# Tuning a nanobody against the UPF0215 protein ENV36_03595

The surface this nanobody covers is built mostly from helices and loops, with hydrophobic side chains lying among polar groups and exposed backbone. It belongs to the UPF0215 protein ENV36_03595 from a Candidatus Bathyarchaeota archaeon. All structures and binding outcomes here are computer predictions, not measurements.

Target sequence: MFFQRMLQLAAYLKKLQEKLNIESIISIGVDDGKIPPKNLIQRKALLTAVKLKGFSIDNVFLTEITVDGLDATTALIKLLKGKIFDLIFLSGVSFAGFNLIDVKELFNALNKPVIIVADEKPDNLAVKKALKLHFKDWVKRWRIVKKLGRLYRVKIGLYKNPLYFEVSGIHHRKARELIRAFSLFSKAPEPVRIARIIARGLSDY

Starting nanobody: DVQLQASGGGSVQAGGSLRLSCVASQNILRFGNMGWYRQVPGSQRERVALIGKIWTYYAGSVEGRFTISRDNAKNSIYLQMNNLKPEDSAVYYCRASSEDDYWGQGTQVTVSS

In silico complex, binder last:
């Protein structure tokens, strides 16, 4: 039973990757590094964008963003403007604490589809409460969260819990195919998994 | 240096159809995406449709009525516009994007009620 299901999933994944011509797809995976200790004068965290051609790492782009700042969207746009790629995978929208990436602004600036993935279902009420408690500009930050559209789910391999995702500039059915095709060693698509490893490895405090 | 030549505009009655064409002076495979924008005087250009390698995008106001397509052999993109409405009246511009943005000269679409 389990062995037969594994063989069927492997065959499905191979067919899907061939259908998509995945080796020709250039994707960007984005994640942030570790948050530095509070005793630093100006707290910055890494923002990492990893460029994959198929499953091969083609390039890595690095910049810094302000912990709990509002500079992540502009930083990511500047980092990616003029680069050649097909789509962006984001690990959520909350980077370096509550430095929120405005996904609609990102799509409008780059004209590339954005797929936001999360391992757990986002709790937007908890996010709103945290923003109100900690930020005088919480309304501006909350507006970014409110721009996110419908939340979708995708079953990945044999994992019991689904991966959650949102989209900008791409239909959710196509995004579901891309997520499945790029998810090899975890529920997360490889571009995001690799970006996390690099970002956290380079930010050892 | 990229030149984009847009054509196919004209006047039609509401409910009619038009097909816009945009021919590039270079191989369109070098662009990350191409698309169509439109502008009514006094307003900013608005995104109508985009086409990338593996995806298409349509503005909500045109989804289901407009279809973008690509012919790599002819270095061209097209916009098939069906069930046209007066609010679709605008100058339509094609765009190609790589490291820089390139714009065509535009073609007028006028839809009468």
């Amino acid at each position: 039973m389990f062995f037969q299901r594994m063989l069927q999933l492997a065959a499905y994944l191979k067919k899907l990757q061939e259908k998509l011509n995945i080796e020709s797809i250039i994707s960007i995976g984005v994640d942030d590094g570790k948050i530095p200790p509070k005793n630093l004068i100006q707290r910055k965290a890494l923002l990492t964008a990893v460029k994959l051609k198929g499953f091969s790492i083609d390039n890595v782009f690095l910049t810094e963003i302000t912990v709990d700042g509002l500079d992540a969207t502009t930083a990511l746009i500047k980092l990616l403007k003029g680069k050649i790629f097909d789509l962006i995978f984001l690990s959520g929208v909350s980077f370096a604490g509550f430095n929120l990436i405005d996904v609609k602004e990102l799509f409008n600036a780059l004209n590339k589809p954005v797929i936001i993935v999360a391992d757990e279902k986002p709790d937007n009420l908890a996010v709103k409460k945290a923003l109100k408690l900690h930020f005088k500009d919480w309304v501006k930050r909350w507006r970014i969260v409110k721009k996110l559209g419908r939340l979708y789910r995708v079953k990945i391999g044999l994992y019991k819990n689904p991966l959650y995702f949102e989209v900008s500039g791409i239909h959710h059915r196509k995004a579901r195919e891309l997520i499945r095709a790029f998810s090899l060693f975890s529920k997360a698509p490889e571009p995001v998994r690799i970006a996390r490893i690099i970002a956290r490895g380079l930010s050892d405090y | 240096d990229v030149q984009l030549q847009a054509s196919g505009g004209g006047s039609v009655q509401a409910g009619g159809s038009l097909r816009l064409s945009c021919v590039a002076s270079q191989n369109i495979l070098r662009f990350g995406n191409m698309g169509w924008y439109r502008q009514v005087p006094g307003s900013q250009r608005e995104r109508v449709a985009l086409i990338g390698k593996i995806w298409t995008y349509y503005a909500g106001s045109v989804e289901g009525r407009f279809t973008i397509s690509r012919d790599n052999a002819k270095n061209s993109i097209y916009l098939q516009m069906n069930n046209l409405k007066p609010e679709d009246s605008a100058v339509y511009y094609c765009r190609a994007s790589s490291e820089d943005d390139y714009w065509g000269q535009g073609t007028q679409v006028t839809v009468s009620s």

Residues are numbered sequentially along each chain, not by an antibody scheme. Of the binder's three variable loops, CDR2 initially makes most of the contact, while CDR1 and the supporting framework gather around target Asn111. Each step mutates the baseline, the best binder so far.

## Step 1: G32N/Y57I/S98T

Binder Tyr57 in CDR2 rests against target Phe107 and Gly169. Gly32 in CDR1 grazes target Lys112, and Ser98 in CDR3 grazes target Gly82. The variant's engagement with the target likely fades. No reliable pose emerges. Losing the aromatic ring at 57 may matter, but the three effects cannot be separated. The baseline stays.

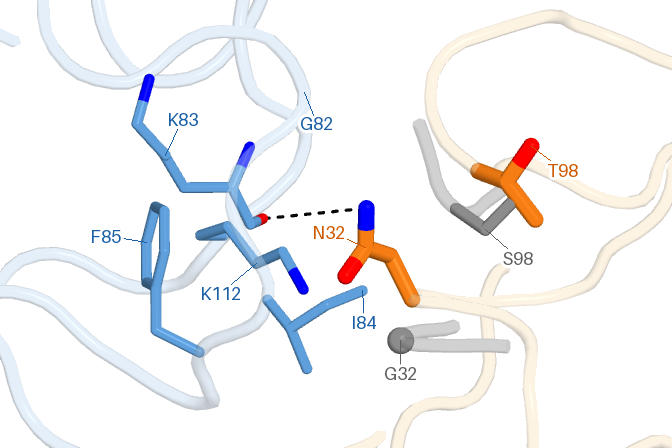
G32N and S98T near target Gly82, Ile84 and Lys112, with old side chains gray, new ones orange and target residues blue. Here and below, any dashes link polar atoms that lie close in one sampled model; the discussion ignores those that don't recur across predictions.

## Step 2: L50H/K53Y/E99N

Binder Leu50 lies against target Asn111, and Glu99 skims target Gly82. Binder Lys53 forms a salt bridge with target Asp86 and a hydrogen bond to the backbone of target Ser24. Introducing these mutations is predicted to lower binding, so they are dropped. The new contacts are uncertain, though tyrosine cannot supply lysine's positive charge.

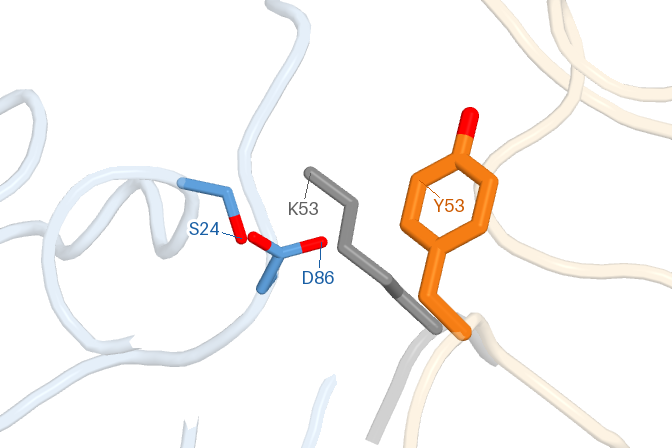
K53Y, overlaid on the earlier pose, beside target Ser24 and Asp86.

## Step 3: N33W/W55R/R95H

Binder Asn33 hydrogen-bonds to the backbone of target Asn111, a residue that binder Arg95 only brushes. Binder Trp55 covers target Pro113 and Ile170 and bonds to the backbone of target Asp86. The resulting interface is plausibly less stable, and the baseline stands. The model cannot place this variant reliably; extra bulk at 33 or charge against a nonpolar patch at 55 could be responsible.

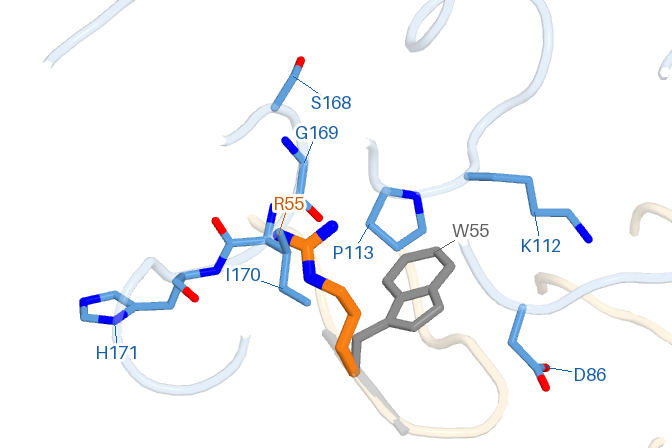
W55R, overlaid on the earlier pose, among target Asp86, Pro113 and Ile170.

## Step 4: S97Q

Binder Ser97, in CDR3, has no steady contact with the target. The predicted takeaway for S97Q is that binding improves. Gln97 forms a hydrogen bond to the backbone of target Leu110, probably because its longer side chain carries a polar group across a gap that serine cannot span. As the only mutation, it earns the credit and joins the baseline.

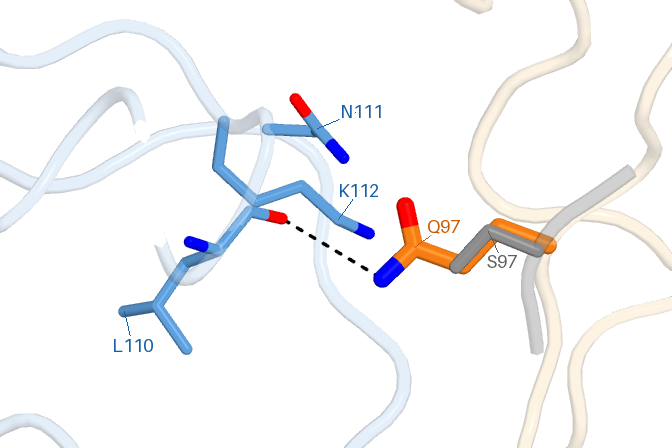
S97Q beside target Leu110, Asn111 and Lys112.

## Step 5: Y57P/S98D

Binder Tyr57 leans on target Phe107 and Gly169, while binder Ser98 now has no consistent partner. Engagement likely fades sharply, and the pair is discarded. There is no dependable pose to inspect, but proline both removes the aromatic surface and constrains the backbone, which could distort CDR2.

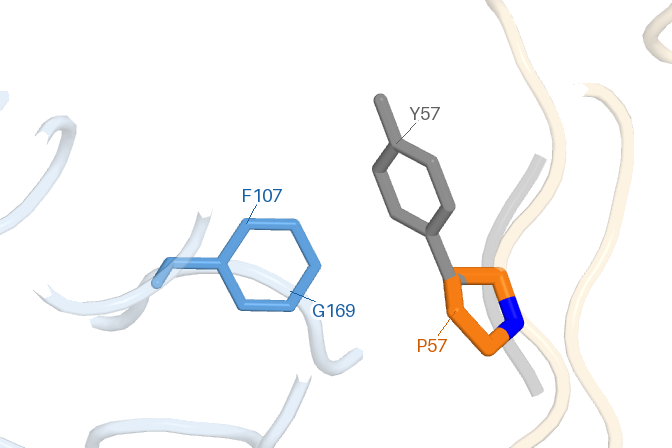
Y57P next to target Phe107 and Gly169.

## Step 6: G32Q/L50P/Y57R

Binder Gly32 lightly touches target Asp86 and Lys112, Leu50 meets target Asn111, and Tyr57 meets target Phe107 and Gly169. Introducing this trio is expected to lower binding greatly, so the baseline is unchanged. The complex is poorly defined. Proline may disturb the strand leading into CDR2, on top of the lost ring at 57.

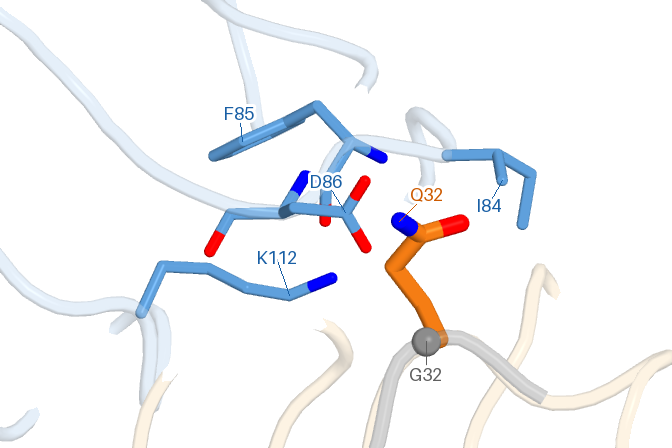
G32Q, overlaid on the earlier pose, near target Ile84, Asp86 and Lys112.

## Step 7: G32S/I54M/Y57R

Binder Ile54 nestles against target Ile25 and Leu178. Gly32 again borders target Asp86 and Lys112, and Tyr57 covers target Phe107 and Gly169. The interface is plausibly much less stable, and nothing is kept. With no trustworthy pose, methionine's fit is unknown. Y57R recurs from the previous step, making it a suspect.

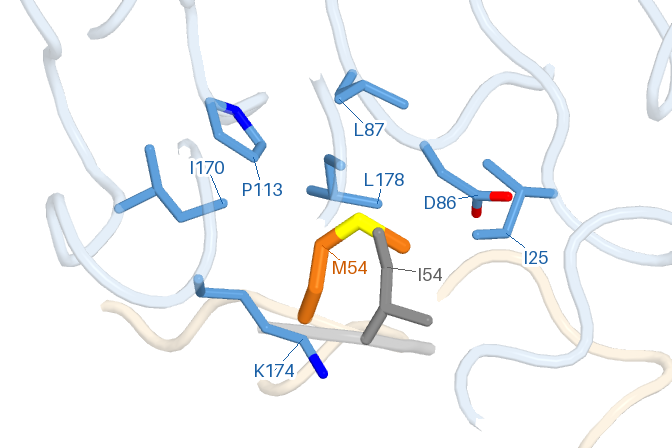
I54M among target Ile25, Leu87 and Leu178.

## Step 8: N33T/L50E

Both binder residues engage target Asn111, Asn33 by a hydrogen bond to its backbone and Leu50 by packing. The modelled takeaway is that binding deteriorates badly, and the baseline remains. The geometry is unresolved, but threonine may be too short to keep the bond, and glutamate may pay a penalty for shedding water where leucine sits comfortably.

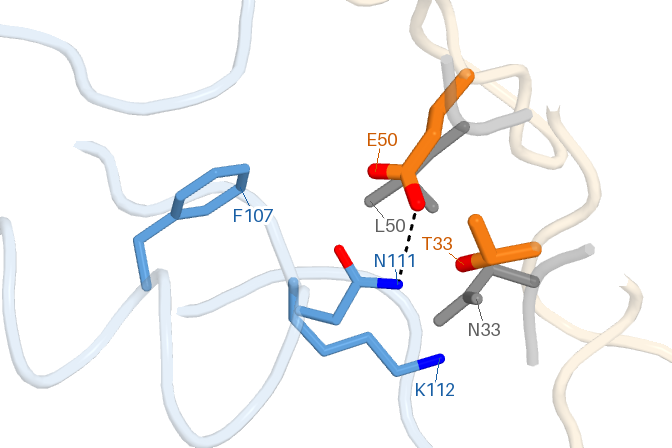
N33T and L50E around target Phe107, Asn111 and Lys112.

## Step 9: Y57R

Here binder Tyr57, the partner of target Phe107 and Gly169, changes alone. Engagement likely fades steeply, with no reliable pose, and the mutation is rejected. Flexible, charged arginine appears a poor substitute for an aromatic ring beside phenylalanine. This mutation could by itself explain steps 6 and 7, so those steps say little about its companions.

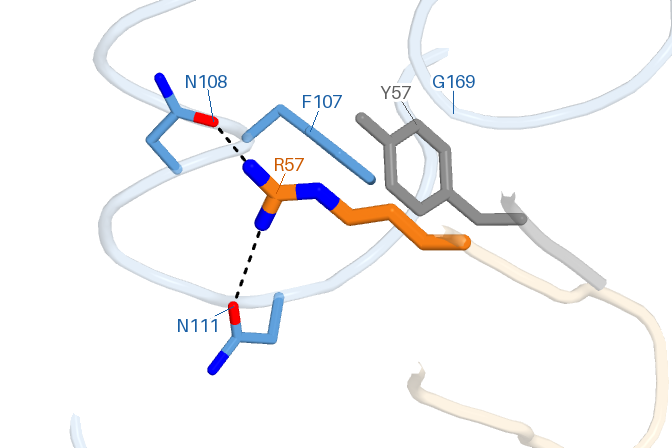
Y57R near target Phe107, Asn108, Asn111 and Gly169.

## Step 10: I54L/E99P

Binder Ile54 contacts target Ile25 and Leu178, and in this baseline Glu99 lies against target Ile84. Introducing the pair is predicted to lower binding, so neither is retained. The new contacts cannot be assigned. Leucine branches farther from the backbone than isoleucine and may fit less well, or proline may bend CDR3 unfavorably.

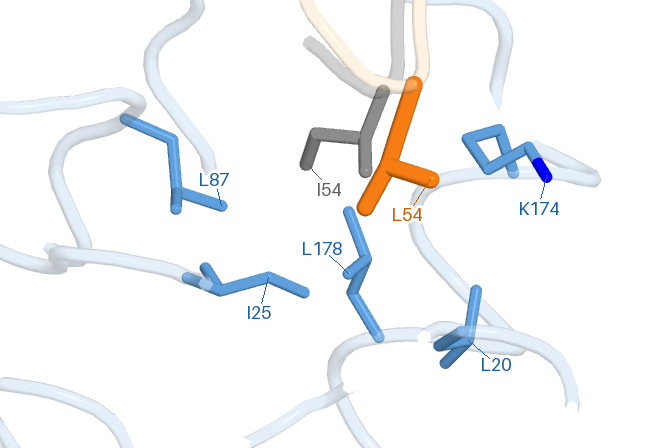
I54L among target Ile25, Leu87 and Leu178.

## Step 11: I54V/W55N

Binder Ile54 sits on target Ile25 and Leu178. Its neighbor Trp55 covers target Pro113 and Ile170 and hydrogen-bonds to the backbone of target Asp86. The interface after I54V/W55N is plausibly far more stable, and both mutations enter the baseline.

The smaller residues keep those packing partners, while Asn55 bonds to the backbone of target Gly169 instead. Binder Leu50 also reaches target Phe107, and Lys53 reaches target Ile25. Trimming bulk may let CDR2 settle closer, although neither mutation can be credited alone.

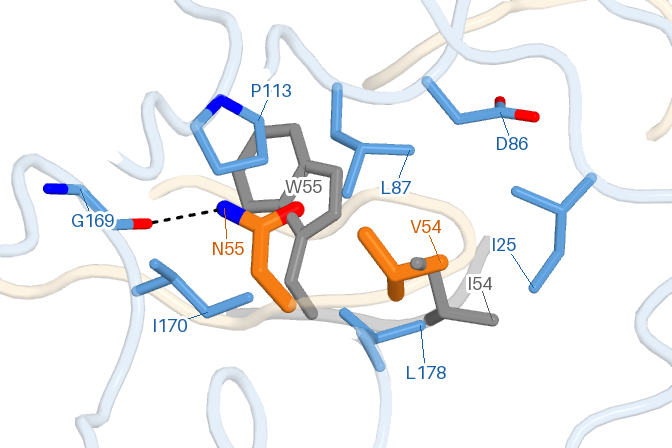
I54V and W55N with target Ile25, Pro113, Gly169, Ile170 and Leu178.

## Step 12: L50F/K53S/S98N

Binder Leu50 touches target Phe107 and Asn111. Lys53 lies along target Ile25 and Asp86 and bonds to the backbone of target Ser24, while binder Ser98 lacks a steady partner. The computed takeaway is that binding deteriorates, leaving the baseline in place.

Phe50 keeps only target Asn111, and Asn98 grazes target Ile84. Ser53 hydrogen-bonds to target Asp86 but loses target Ser24 and Ile25, while binder Gln97 shifts its bond from target Leu110 to Asn111. Losing lysine's reach may be part of the cost.

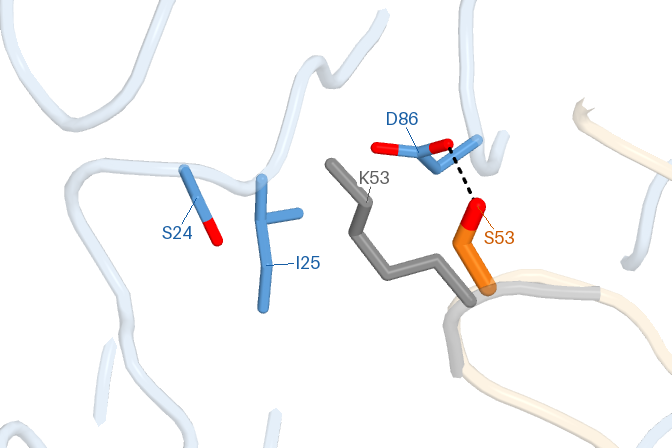
K53S beside target Ser24, Ile25 and Asp86.

## Step 13: N55F/S98A/D100R

Binder Asn55 rests on target Pro113 and Ile170 and bonds to the backbone of target Gly169. In CDR3, Ser98 and Asp100 make no lasting contact. Introducing these mutations is predicted to raise binding, and all three are carried forward.

Phe55 keeps the packing without the hydrogen bond, Ala98 brushes target Gly82 and Ile84, and Arg100 finds no steady partner. Binder Leu50, Tyr57 and Glu99 lose contact with target Phe107, Gly169 and Ile84, respectively. These contacts do not readily explain the gain.

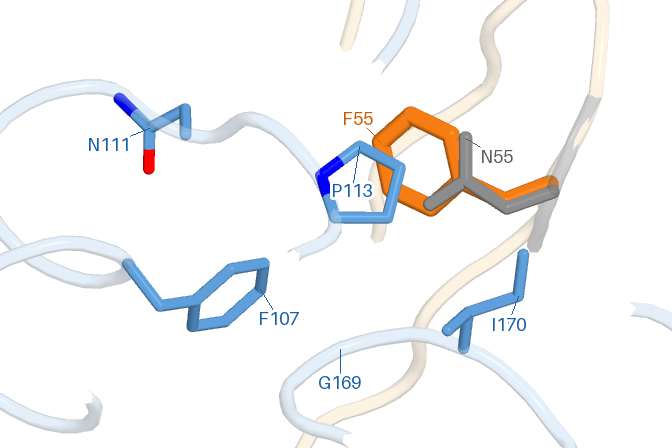
N55F near target Pro113, Gly169 and Ile170.

## Step 14: F55L/A98F

Binder Phe55 covers target Pro113 and Ile170, and Ala98 skims target Gly82 and Ile84. The resulting interface is plausibly less stable, so the baseline holds. Leu55 contacts target Phe107, Pro113 and Gly169 but leaves Ile170, and binder Phe98 has no steady contact. Binder Thr56 gains a backbone hydrogen bond with target Gly169, while Val54 loses target Ile25. The lost hydrophobic packing may outweigh the additions.

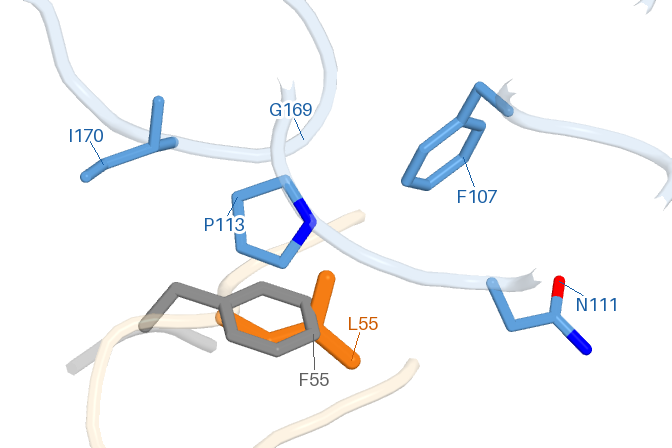
F55L among target Phe107, Pro113, Gly169 and Ile170.

## Step 15: R30S/F55N

Binder Arg30, in CDR1, just reaches target Ile84, and Phe55 lies on target Pro113 and Ile170. Engagement likely remains about steady, and the baseline is not replaced. Ser30 stays peripheral. Asn55 keeps the packing and restores the bond to target Gly169, while binder Asn33 and Leu50 gain contact with target Lys112 and Phe107, respectively. Asparagine and phenylalanine may be comparable at 55, unless R30S masks a difference.

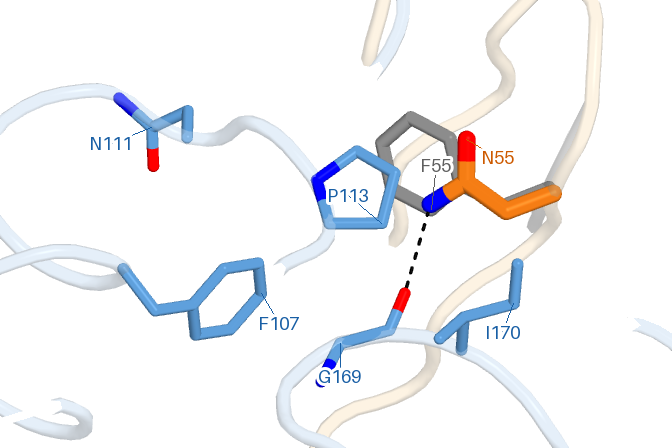
F55N beside target Pro113, Gly169 and Ile170.

## Step 16: G32T/F55N/T56I

Binder Gly32 makes only glancing contact with target Ile84, Phe85, Asp86 and Lys112. In CDR2, Phe55 covers target Pro113 and Ile170, and Thr56 brushes target Gly169. The interface is plausibly more stable, and this variant becomes the baseline.

Thr32 presses against target Ile84 and hydrogen-bonds to target Lys112. Asn55 bonds to the backbone of target Gly169, which Ile56 only grazes. Binder Leu50, Tyr57 and Arg95 gain packing with target Phe107, Gly169 and Asn111, respectively, though binder Lys53 loses its salt bridge to target Asp86. Threonine's methyl and hydroxyl suit a mixed surface, making G32T a reasonable but unproven source of the gain.

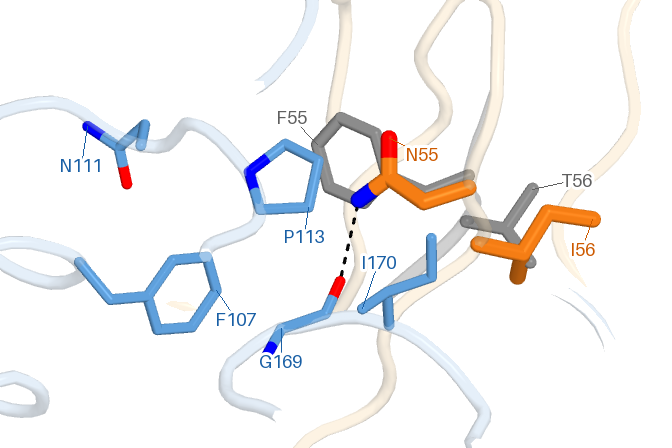
F55N and T56I near target Pro113, Gly169 and Ile170.

## Step 17: N55V/Y57F/Q97E

Binder Asn55 and Gln97 bond to the target backbone at Gly169 and Leu110, respectively. Asn55 also touches target Pro113 and Ile170, and Tyr57 touches target Phe107 and Gly169. Engagement likely fades markedly, and the mutations are dropped.

Both backbone bonds disappear. Val55 contacts target Phe107 and Pro113, Phe57 keeps only target Phe107, and Glu97 forms a salt bridge with target Lys112. Binder Val54 trades target Leu178 for Leu87, Pro113 and Ile170, while binder Leu50 and Lys53 lose some packing. CDR2 seems to shift, and the new salt bridge apparently cannot compensate.

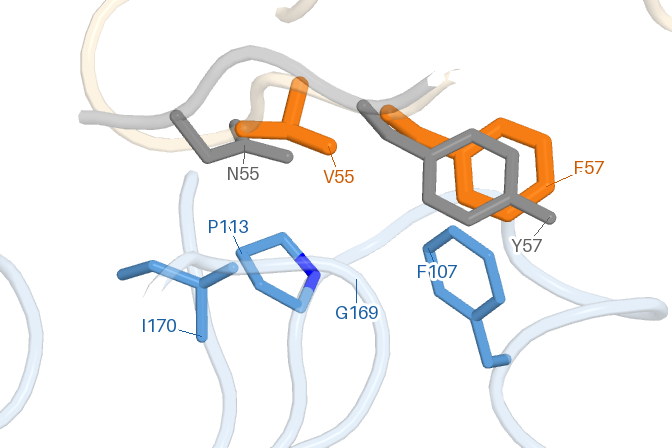
N55V and Y57F with target Phe107, Pro113, Gly169 and Ile170.

## The resulting design

The best design comes from step 16 and carries G32T/I54V/W55N/T56I/S97Q/S98A/D100R. Its predicted binding is far better than that of the starting nanobody, and its interface is modelled with confidence.

Final sequence: DVQLQASGGGSVQAGGSLRLSCVASQNILRFTNMGWYRQVPGSQRERVALIGKVNIYYAGSVEGRFTISRDNAKNSIYLQMNNLKPEDSAVYYCRAQAERDYWGQGTQVTVSS

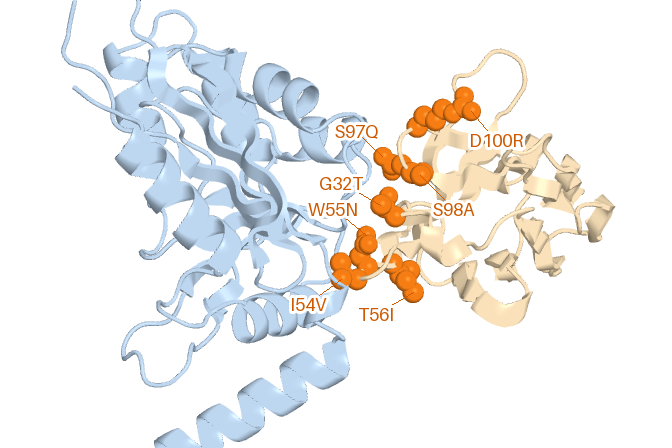
The final complex, with the target pale blue, the binder pale orange and side chains that differ from the start as orange spheres.

## What this target wants

The predictions favor a compact CDR2 against the target's hydrophobic surface. Binder position 54 suits a small branched residue, valine, against target Ile25 and Leu178. Position 55 does best when it touches both target Pro113 and Ile170, as phenylalanine and asparagine do, with asparagine also bonding to target Gly169. Binder Tyr57 covers target Phe107, and the long side chain of Lys53 reaches the backbone of target Ser24.

Around this core, they favor neutral hydrogen-bonding residues: Gln97 for the backbone of target Leu110, Asn33 for that of target Asn111, and Thr32 for target Lys112. Binder Leu50, Arg95 and the unmutated framework residues Tyr37 and Arg47 complete the cluster around target Asn111.

The clearest thing to avoid is arginine at 57. Variants with proline at 50, 57 or 99, glutamate at 50 or 97, or a replacement for Lys53 are also predicted to bind less well. Only S97Q and Y57R are tested alone, so the other preferences remain inferences from combined mutations.